Interviewer: The target is a HEPN AbiU2-like domain-containing protein from Burkholderiaceae.

Target sequence: MTKTIELDIPDVPAPTNPFLGYWGAQLVIGHFSESSKIITLSSTFVRCVFSAREDYLAATKHLCTAFQSTREMHLSELYRSIARFESCISSMYLAERAFVRLRRCDELSAESAAVINQEKPAFIAPTVTGKLKAARDTMEHIEELLAKGKLTEDLPYMVQPTGEEHPRTDPAQLADTVVVIDRLRIGEHVVRFAELAEWLGEMIVYVEKLRSLMPTRYTSTRGPH

Starting minibinder: SHIIRLAFKLEGDGVVVELSSNRDPEIKRNFLLGKEFVEQFGVVYRMLPSEALNRLLAAARAR

Structure prediction before any mutation:
């Protein structure tokens, strides 16, 4: 008799232009906009996306480590994973809000608006906003929700990696039950690892689009005259 | 995706765990959980939706 647990961790690829490349261009050459609002919003988005990706990678690494042992040290790895997932979700929410406001800035040049607003990213859809906000709010107000009896408490962790059982029907192998850990339960809400990875991946595409608007060393900056 | 797999098998008076990764050969090992450690493992991962794992662990405790 064989039972299997799988931890399924989707990739979030590195951006082509590293975080330092974005800040290096801004410090040395200048920004694509002279508007302090646009500079602040775009910089907030870029910072929060890179922080979220780093948190996702750390969270999933801690989770892998926690699955490797039953000792108390590996229980600490589970706690560290949870903390980094909390930070990841909070950073993603802030990135999403910054990007929504950036898209709506009247100060965007026609060139910048064409790049930023050519498509509507999936990560700013109302359903995505709602999931990130609900998860962030639940994590930030856990003590109040518990005191009001608004959370079902059946485990010691408010944020927990989880999944569901699937029958394995591979004819070349035993017909075993597989449990695939592929999501976070946050109170009554669920956010899948695949959703986080997809939204982060799309956010990174937009970091690269913002980087592509930044001035280059070969051209003196004239501003939007 | 990076897949970490734990396969649980009843062997003798305990549970053998086969740990593997589809990407990292250093995450490969087998180890034995005795009956006395089965509950500790369950406590760490009891948030996992695992009726099948719970049945396996219960069988190990009963032996």
């Amino acid at each position: 008799m064989t039972k299997t647990i799988e931890l399924d961790i989707p990739d979030v690829p590195a951006p082509t232009n590293p975080f330092l490349g974005y800040w290096g261009a801004q410090l040395v050459i200048g920004h694509f906009s002279e508007s302090s609002k646009i500079i602040t919003l775009s910089s907030t988005f870029v910072r929060c996306v890179f922080s979220a990706r780093e948190d996702y990678l750390a969270a999933t690494k801690h989770l892998c480590t926690a699955f490797q042992s039953t000792r108390e040290m590996h229980l600490s790895e589970l706690y560290r994973s949870i903390a980094r997932f909390e930070s990841c979700i909070s950073s993603m929410y802030l990135a999403e809000r910054a990007f929504v406001r950036l898209r709506r800035c009247d100060e965007l040049s026609a060139e910048s608006a064409a790049v930023i607003n050519q498509e509507k990213p999936a990560f700013i859809a109302p359903t995505v906003t709602g999931k990130l906000k609900a998860a962030r709010d639940t994590m930030e107000h856990i003590e109040e929700l518990l005191a009001k009896g608004k959370l079902t408490e059946d485990l010691p962790y408010m944020v927990q990696p989880t999944g569901e059982e699937h029958p394995r029907t591979d004819p070349a192998q035993l017909a075993d039950t597989v449990v695939v850990i592929d999501r976070l339960r946050i109170g009554e809400h669920v956010v899948r690892f695949a959703e986080l990875a997809e939204w982060l991946g799309e956010m990174i595409v937009y970091v690269e689009k913002l980087r592509s608007l930044m001035p280059t060393r070969y051209t003196s900056t004239r501003g939007p005259h | 995706s990076h897949i970490i797999r734990l396969a649980f098998k009843l062997e003798g008076d305990g549970v053998v765990v086969e740990l593997s990764s589809n990407r990292d050969p250093e995450i490969k090992r087998n180890f034995l959980l005795g009956k006395e450690f089965v509950e500790q493992f369950g406590v760490v991962y009891r948030m996992l939706p695992s009726e099948a794992l719970n049945r396996l662990l219960a069988a190990a405790r009963a032996r």

Designer: All structures and binding outcomes here are computed predictions, not measurements.

Interviewer: Where does M47L stand against the starting design?

Designer: Level in predicted binding. The binder's M47, in helix 1, rests against target L155, Y157 and Q160. Leucine keeps the latter pair and trades L155 for L78, so either hydrophobic side chain seems to serve. The start remains the incumbent, our best design so far.

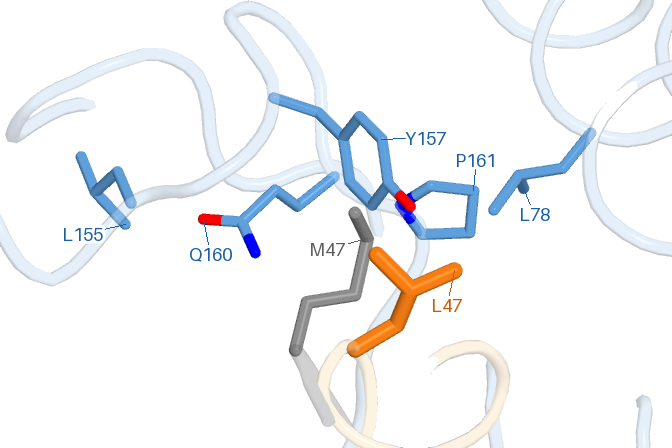
M47L near target L78, L155, Y157 and Q160, with the old side chain gray, the new orange and target residues blue. The close-ups each come from a single predicted structure, whose polar contacts are dashed; some don't hold up in repeat predictions, and the text doesn't count them.

Interviewer: Does F8W make the binder stick better?

Designer: No, predicted binding worsens, so F8 stays. In strand 1, it forms a backbone hydrogen bond with target K3 and leans on target I5. The variant has no reliable placement, perhaps because tryptophan's larger ring crowds the paired strands.

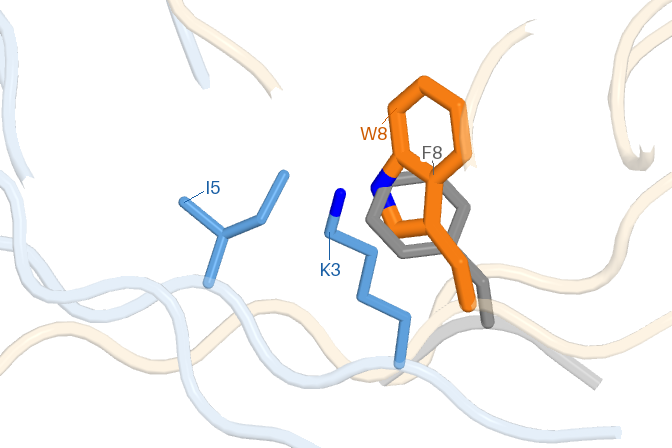
F8W beside target K3 and I5.

Interviewer: After V17I+P49K, is binding more or less avid?

Designer: More avid, as modelled, and this becomes the incumbent. Binder position 17 has no steady target contact either way. Loop residue P49 touches target G163, whereas lysine forms a salt bridge with target E153, despite the like charge of target R185 nearby. Binder V44 and L48 gain target H74 and T162 respectively, while binder I27 loses target Q68. The bridge may help, but neither edit can be credited alone.

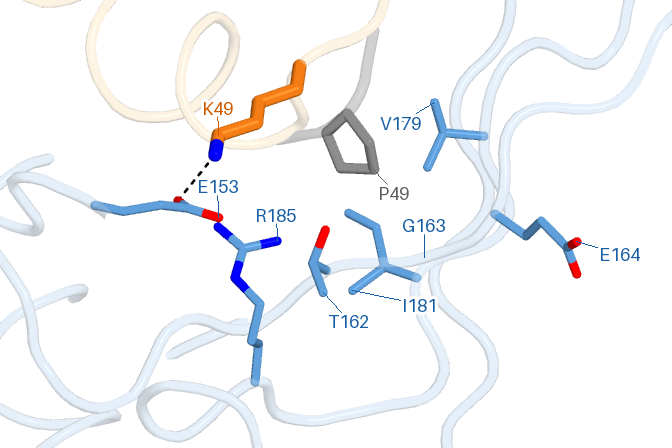
P49K among target E153, G163 and R185.

Interviewer: Is S1E worse at binding than the incumbent?

Designer: Yes, far worse in the prediction, and it is dropped. The binder's S1 hydrogen-bonds to target D8, and with glutamate no dependable complex emerges. Repulsion from that aspartate is one possibility, loss of serine's short hydrogen-bonding side chain another.

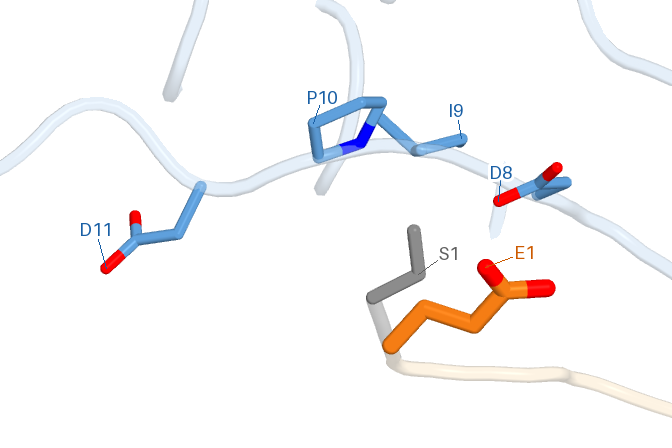
S1E near target D8 and D11.

Interviewer: Does F37T retain, exceed or fall short of the incumbent's binding?

Designer: It is predicted to retain it. The binder's F37, in helix 1, lies against target T70, R71 and H74. Threonine only grazes T70, and binder L48 loses target T162. The ring's contacts appear dispensable, but a tie leaves the incumbent in place.

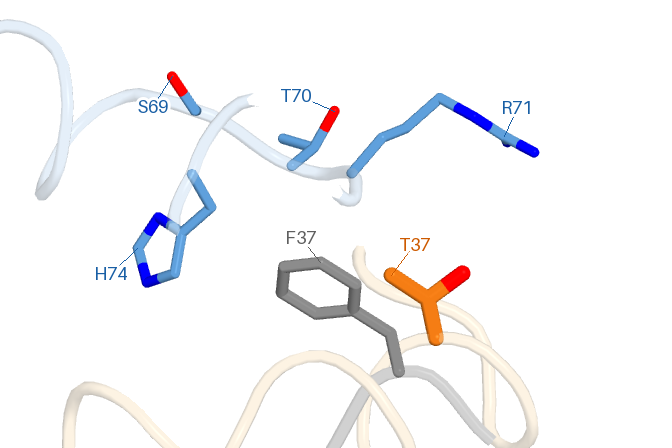
F37T beside target T70, R71 and H74.

Interviewer: Where does I3V+F31L stand?

Designer: Ahead in predicted binding, so both edits carry forward. In binder strand 1, valine keeps isoleucine's contact with target E6 but gives up D8. In strand 3, leucine keeps phenylalanine's contact with target T70 but gives up Q68. These losses don't explain the gain, and the edits' effects can't be separated.

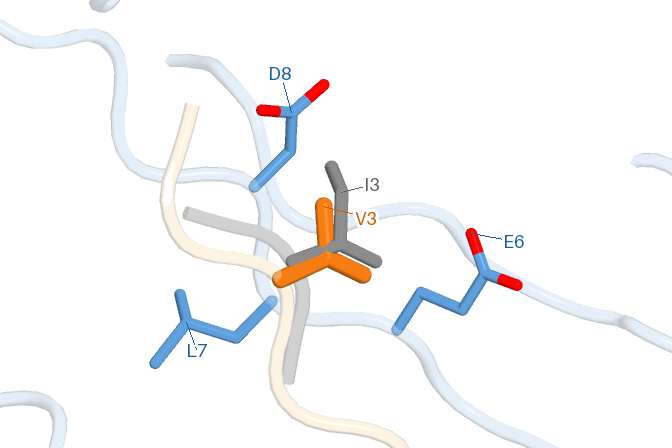
I3V alongside target E6, L7 and D8.

Interviewer: Does S1Q+S50E improve binding?

Designer: No, computed binding is far worse, with no trustworthy placement, and neither edit is kept. The binder's S1 and S50 hydrogen-bond to target D8 and E165 respectively, and E50 might repel E165. Glutamine is neutral, so if position 1 matters in both this variant and S1E, losing the compact serine is a better shared explanation than charge.

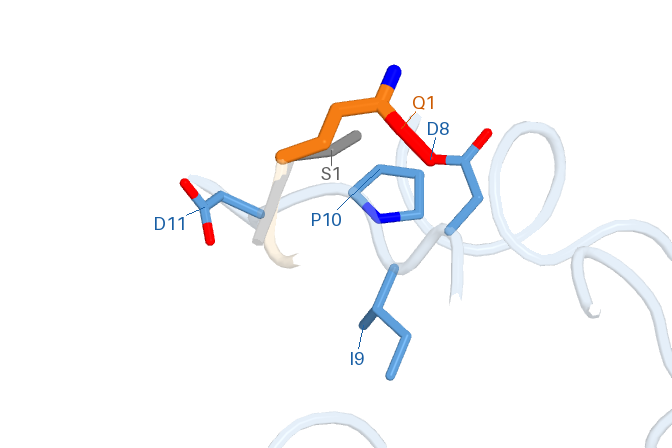
S1Q near target D8 and D11.

Interviewer: Does R23K+F41N bind more or less avidly?

Designer: Much less avidly, the prediction suggests, so the incumbent stays. Binder R23 forms a salt bridge with target D11, and binder F41 rests on target E72. Lysine keeps the charge but alters its geometry, while asparagine removes an aromatic surface. Either could hurt, though the variant's position is too uncertain to tell.

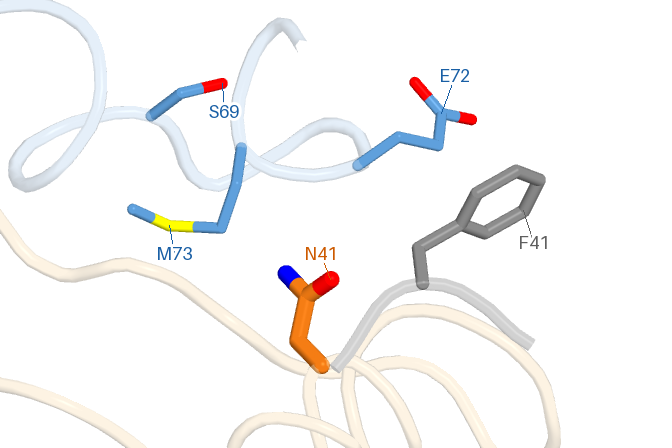
F41N overlaid on the earlier design's pose, near target S69, E72 and M73.

Interviewer: Is V43I+R46K worse than the incumbent?

Designer: No, their predicted binding is comparable, and the incumbent holds. Binder position 43 shifts from target E153 to L155. Binder R46 has a salt bridge to target E153, whereas lysine finds no lasting contact, and binder F41 gains target H74. That bridge seems either minor or compensated for.

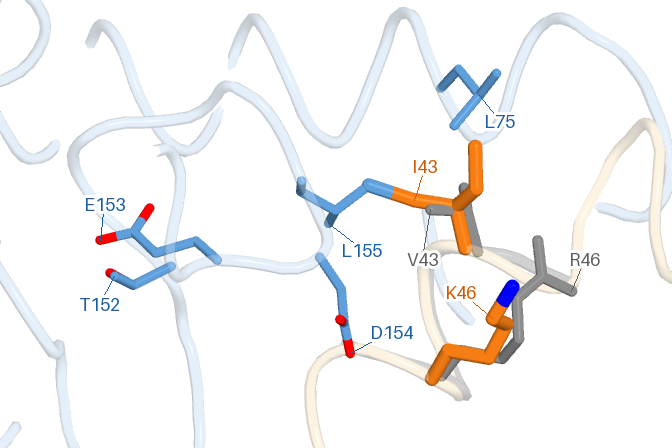
V43I+R46K near target E153 and L155.

Interviewer: Does R5V retain, exceed or fall short of the incumbent's binding?

Designer: It falls far short in the prediction, so R5 stays. This strand 1 arginine lies along target E6 and forms a salt bridge with it. With valine, the binder finds no convincing fit. Valine generally suits strands, so the lost charge and reach are the likelier cause.

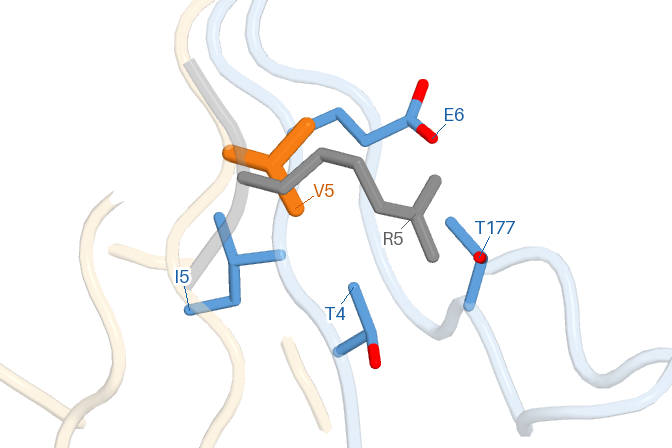
R5V overlaid on the earlier design's pose, near target T4 and E6.

Interviewer: Where does L6S+F37H stand?

Designer: Far behind in modelled binding, with no clear bound arrangement, and it is set aside. Binder L6 pairs its backbone with target I5 and presses against target F67, while binder F37 touches target R71. Since position 37 tolerates threonine, I suspect the small, polar serine at 6, though histidine could contribute.

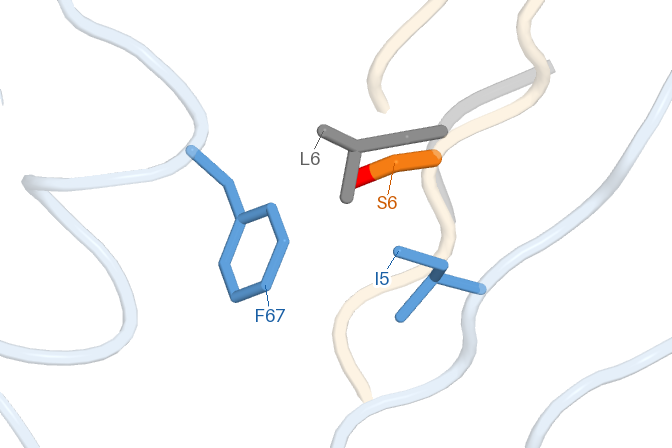
L6S beside target I5 and F67.

Interviewer: Does F8S+R29S make the binder stick better?

Designer: No, it is expected to bind far worse and is discarded. Its contacts can't be reliably assigned. Binder R29 only brushes target Q68, so losing F8's packing against target I5 looks more serious. Alongside F8W, this suggests position 8 needs a hydrophobic group of a particular size, although F8S isn't isolated.

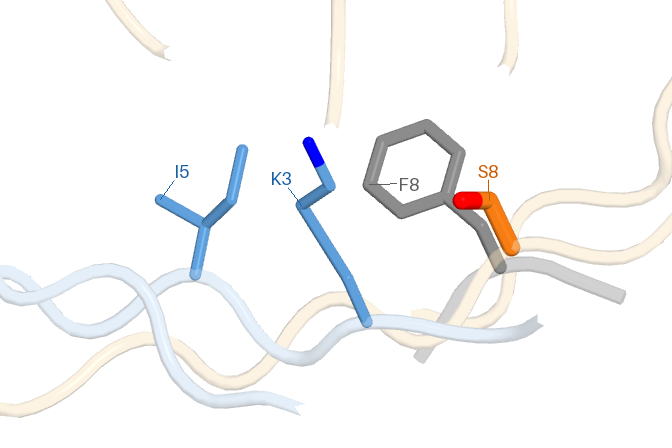
F8S beside target K3 and I5.

Interviewer: After E51N+A52H, is binding more or less avid?

Designer: Far less avid by prediction, so neither edit stays. Binder E51 and A52, at the start of helix 2, both hydrogen-bond through their backbones to target E165, and A52 nestles against target K3 and V178. The variant has no settled placement. Histidine may be too bulky there, or losing glutamate may destabilize the helix's first turn.

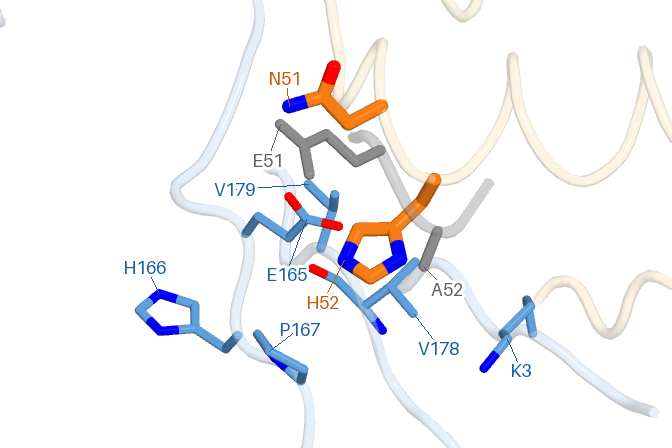
E51N+A52H overlaid on the earlier design's pose, near target K3, E165 and V178.

Interviewer: Is F8R+L48F worse than the incumbent?

Designer: Yes, far worse in computed binding, with no credible docking, and the incumbent stands. Binder F8 and L48 both meet target I5, and L48 also reaches target I181. Arginine would put charge into this hydrophobic cluster, and phenylalanine could overfill it. Either might be responsible.

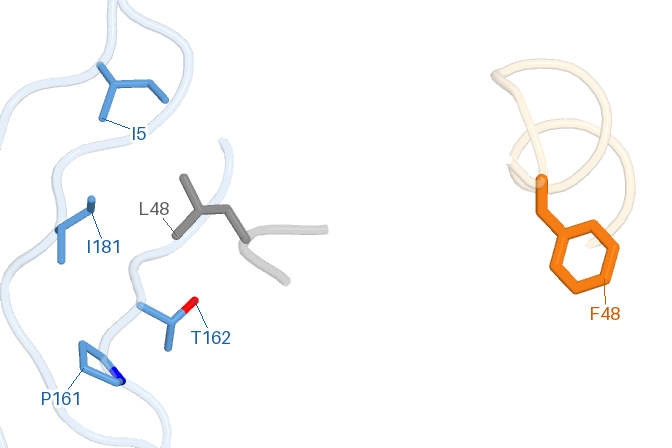
L48F overlaid on the earlier design's pose, near target I5 and I181.

Interviewer: Does Y45I retain, exceed or fall short of the incumbent's binding?

Designer: It is predicted to exceed it by a wide margin and becomes the incumbent. The binder's Y45, in helix 1, sits against target F67, while isoleucine merely skims target I5. Elsewhere, binder H2, I4 and I17 gain target C64, Q68 and T70 respectively, while binder K9, L31 and F37 lose target T2, T70 and R71. Isoleucine's own contact hardly explains the gain. Perhaps removing the bulky tyrosine lets the surfaces settle together differently.

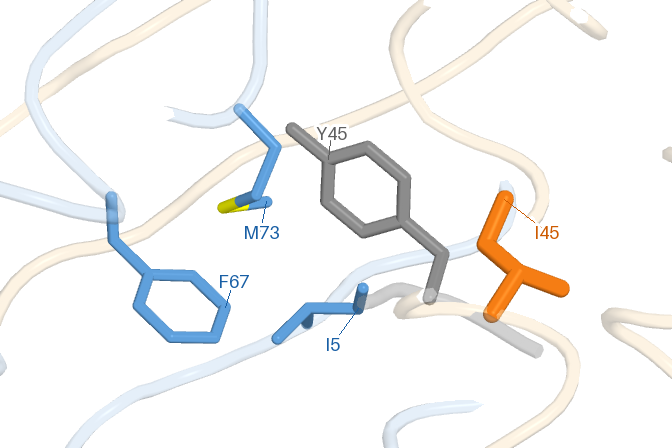
Y45I among target I5, F67 and M73.

Interviewer: Where does I4L+R23M stand?

Designer: Far behind in predicted binding, with its placement unresolved, so it isn't adopted. Binder I4 pairs its backbone with target L7 and fits against target L7, C64 and Q68. Leucine branches differently and favors strands less. Methionine cannot make binder R23's salt bridge to target D11. Both variants replacing R23 fare badly, but each carries another edit, so the blame is uncertain.

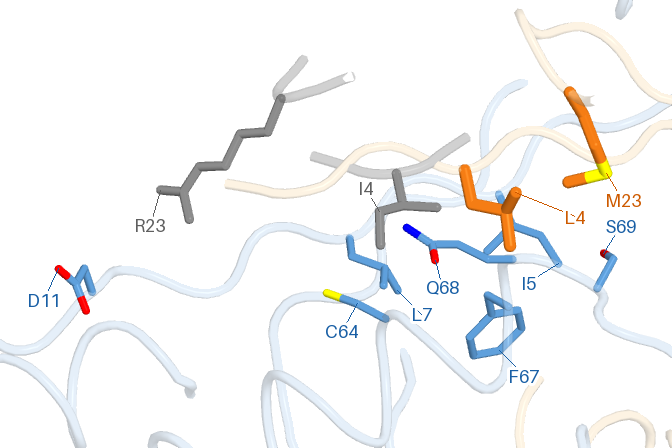
I4L+R23M near target L7, D11, C64 and Q68.

Interviewer: Does K28T+Q40Y improve binding?

Designer: No, modelled binding stays about the same, and the incumbent remains. Binder position 28 goes from a glancing touch to packing against target T70. At binder position 40, both residues contact target E72 and share a backbone hydrogen bond with target M73. That bond needs no particular side chain, which may explain the tolerance.

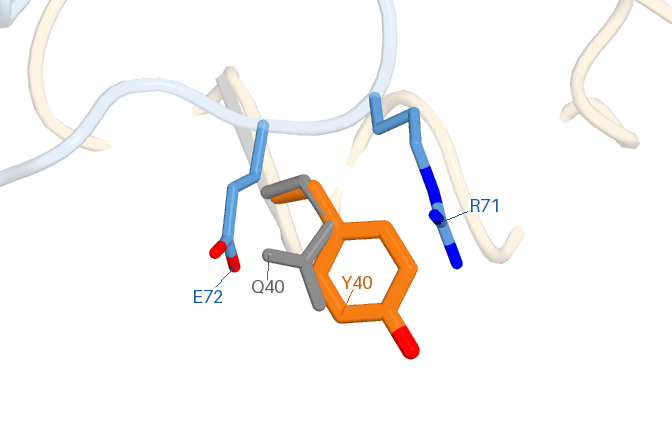
Q40Y beside target R71 and E72.

Interviewer: Which design is best overall?

Designer: The one carrying I3V+V17I+F31L+Y45I+P49K. It is predicted to bind far better than the start, and its interface is modelled with confidence.

Final sequence: SHVIRLAFKLEGDGVVIELSSNRDPEIKRNLLLGKEFVEQFGVVIRMLKSEALNRLLAAARAR

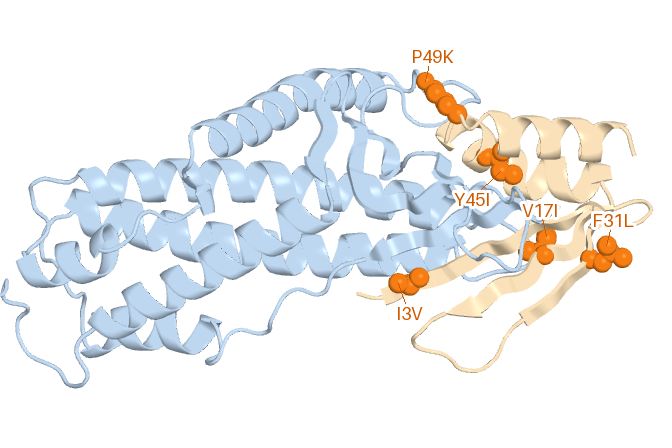
The final complex, with the target pale blue, the binder pale orange and side chains that differ from the start as orange spheres.

Interviewer: What does this target want from a binder?

Designer: The predictions favor a strand whose H2, I4, L6 and F8 pair backbones with target I9, L7, I5 and K3. Its hydrophobic side chains cover the target, with I4 on target L7 and C64, L6 on target F67, and F8 on target I5. Binder L48 and L53 extend that packing over target I5 and V179, and binder F41 covers the target loop from T70 to M73.

Around this core, they favor partners for the target's acidic residues: binder S1 for D8, R5 for E6, R23 for D11 and S50 for E165. Single edits support keeping S1, R5 and F8 and choosing isoleucine over tyrosine at 45. The rest relies on contacts or paired edits.

They disfavor longer side chains at binder position 1, losing the arginine at 5, and a larger ring at 8. Less certainly, they disfavor polar residues at 6 or 8 and extra bulk at 48 or 52. Binder positions 28, 37, 40, 43, 46 and 47 accept the substitutions tried with little predicted change.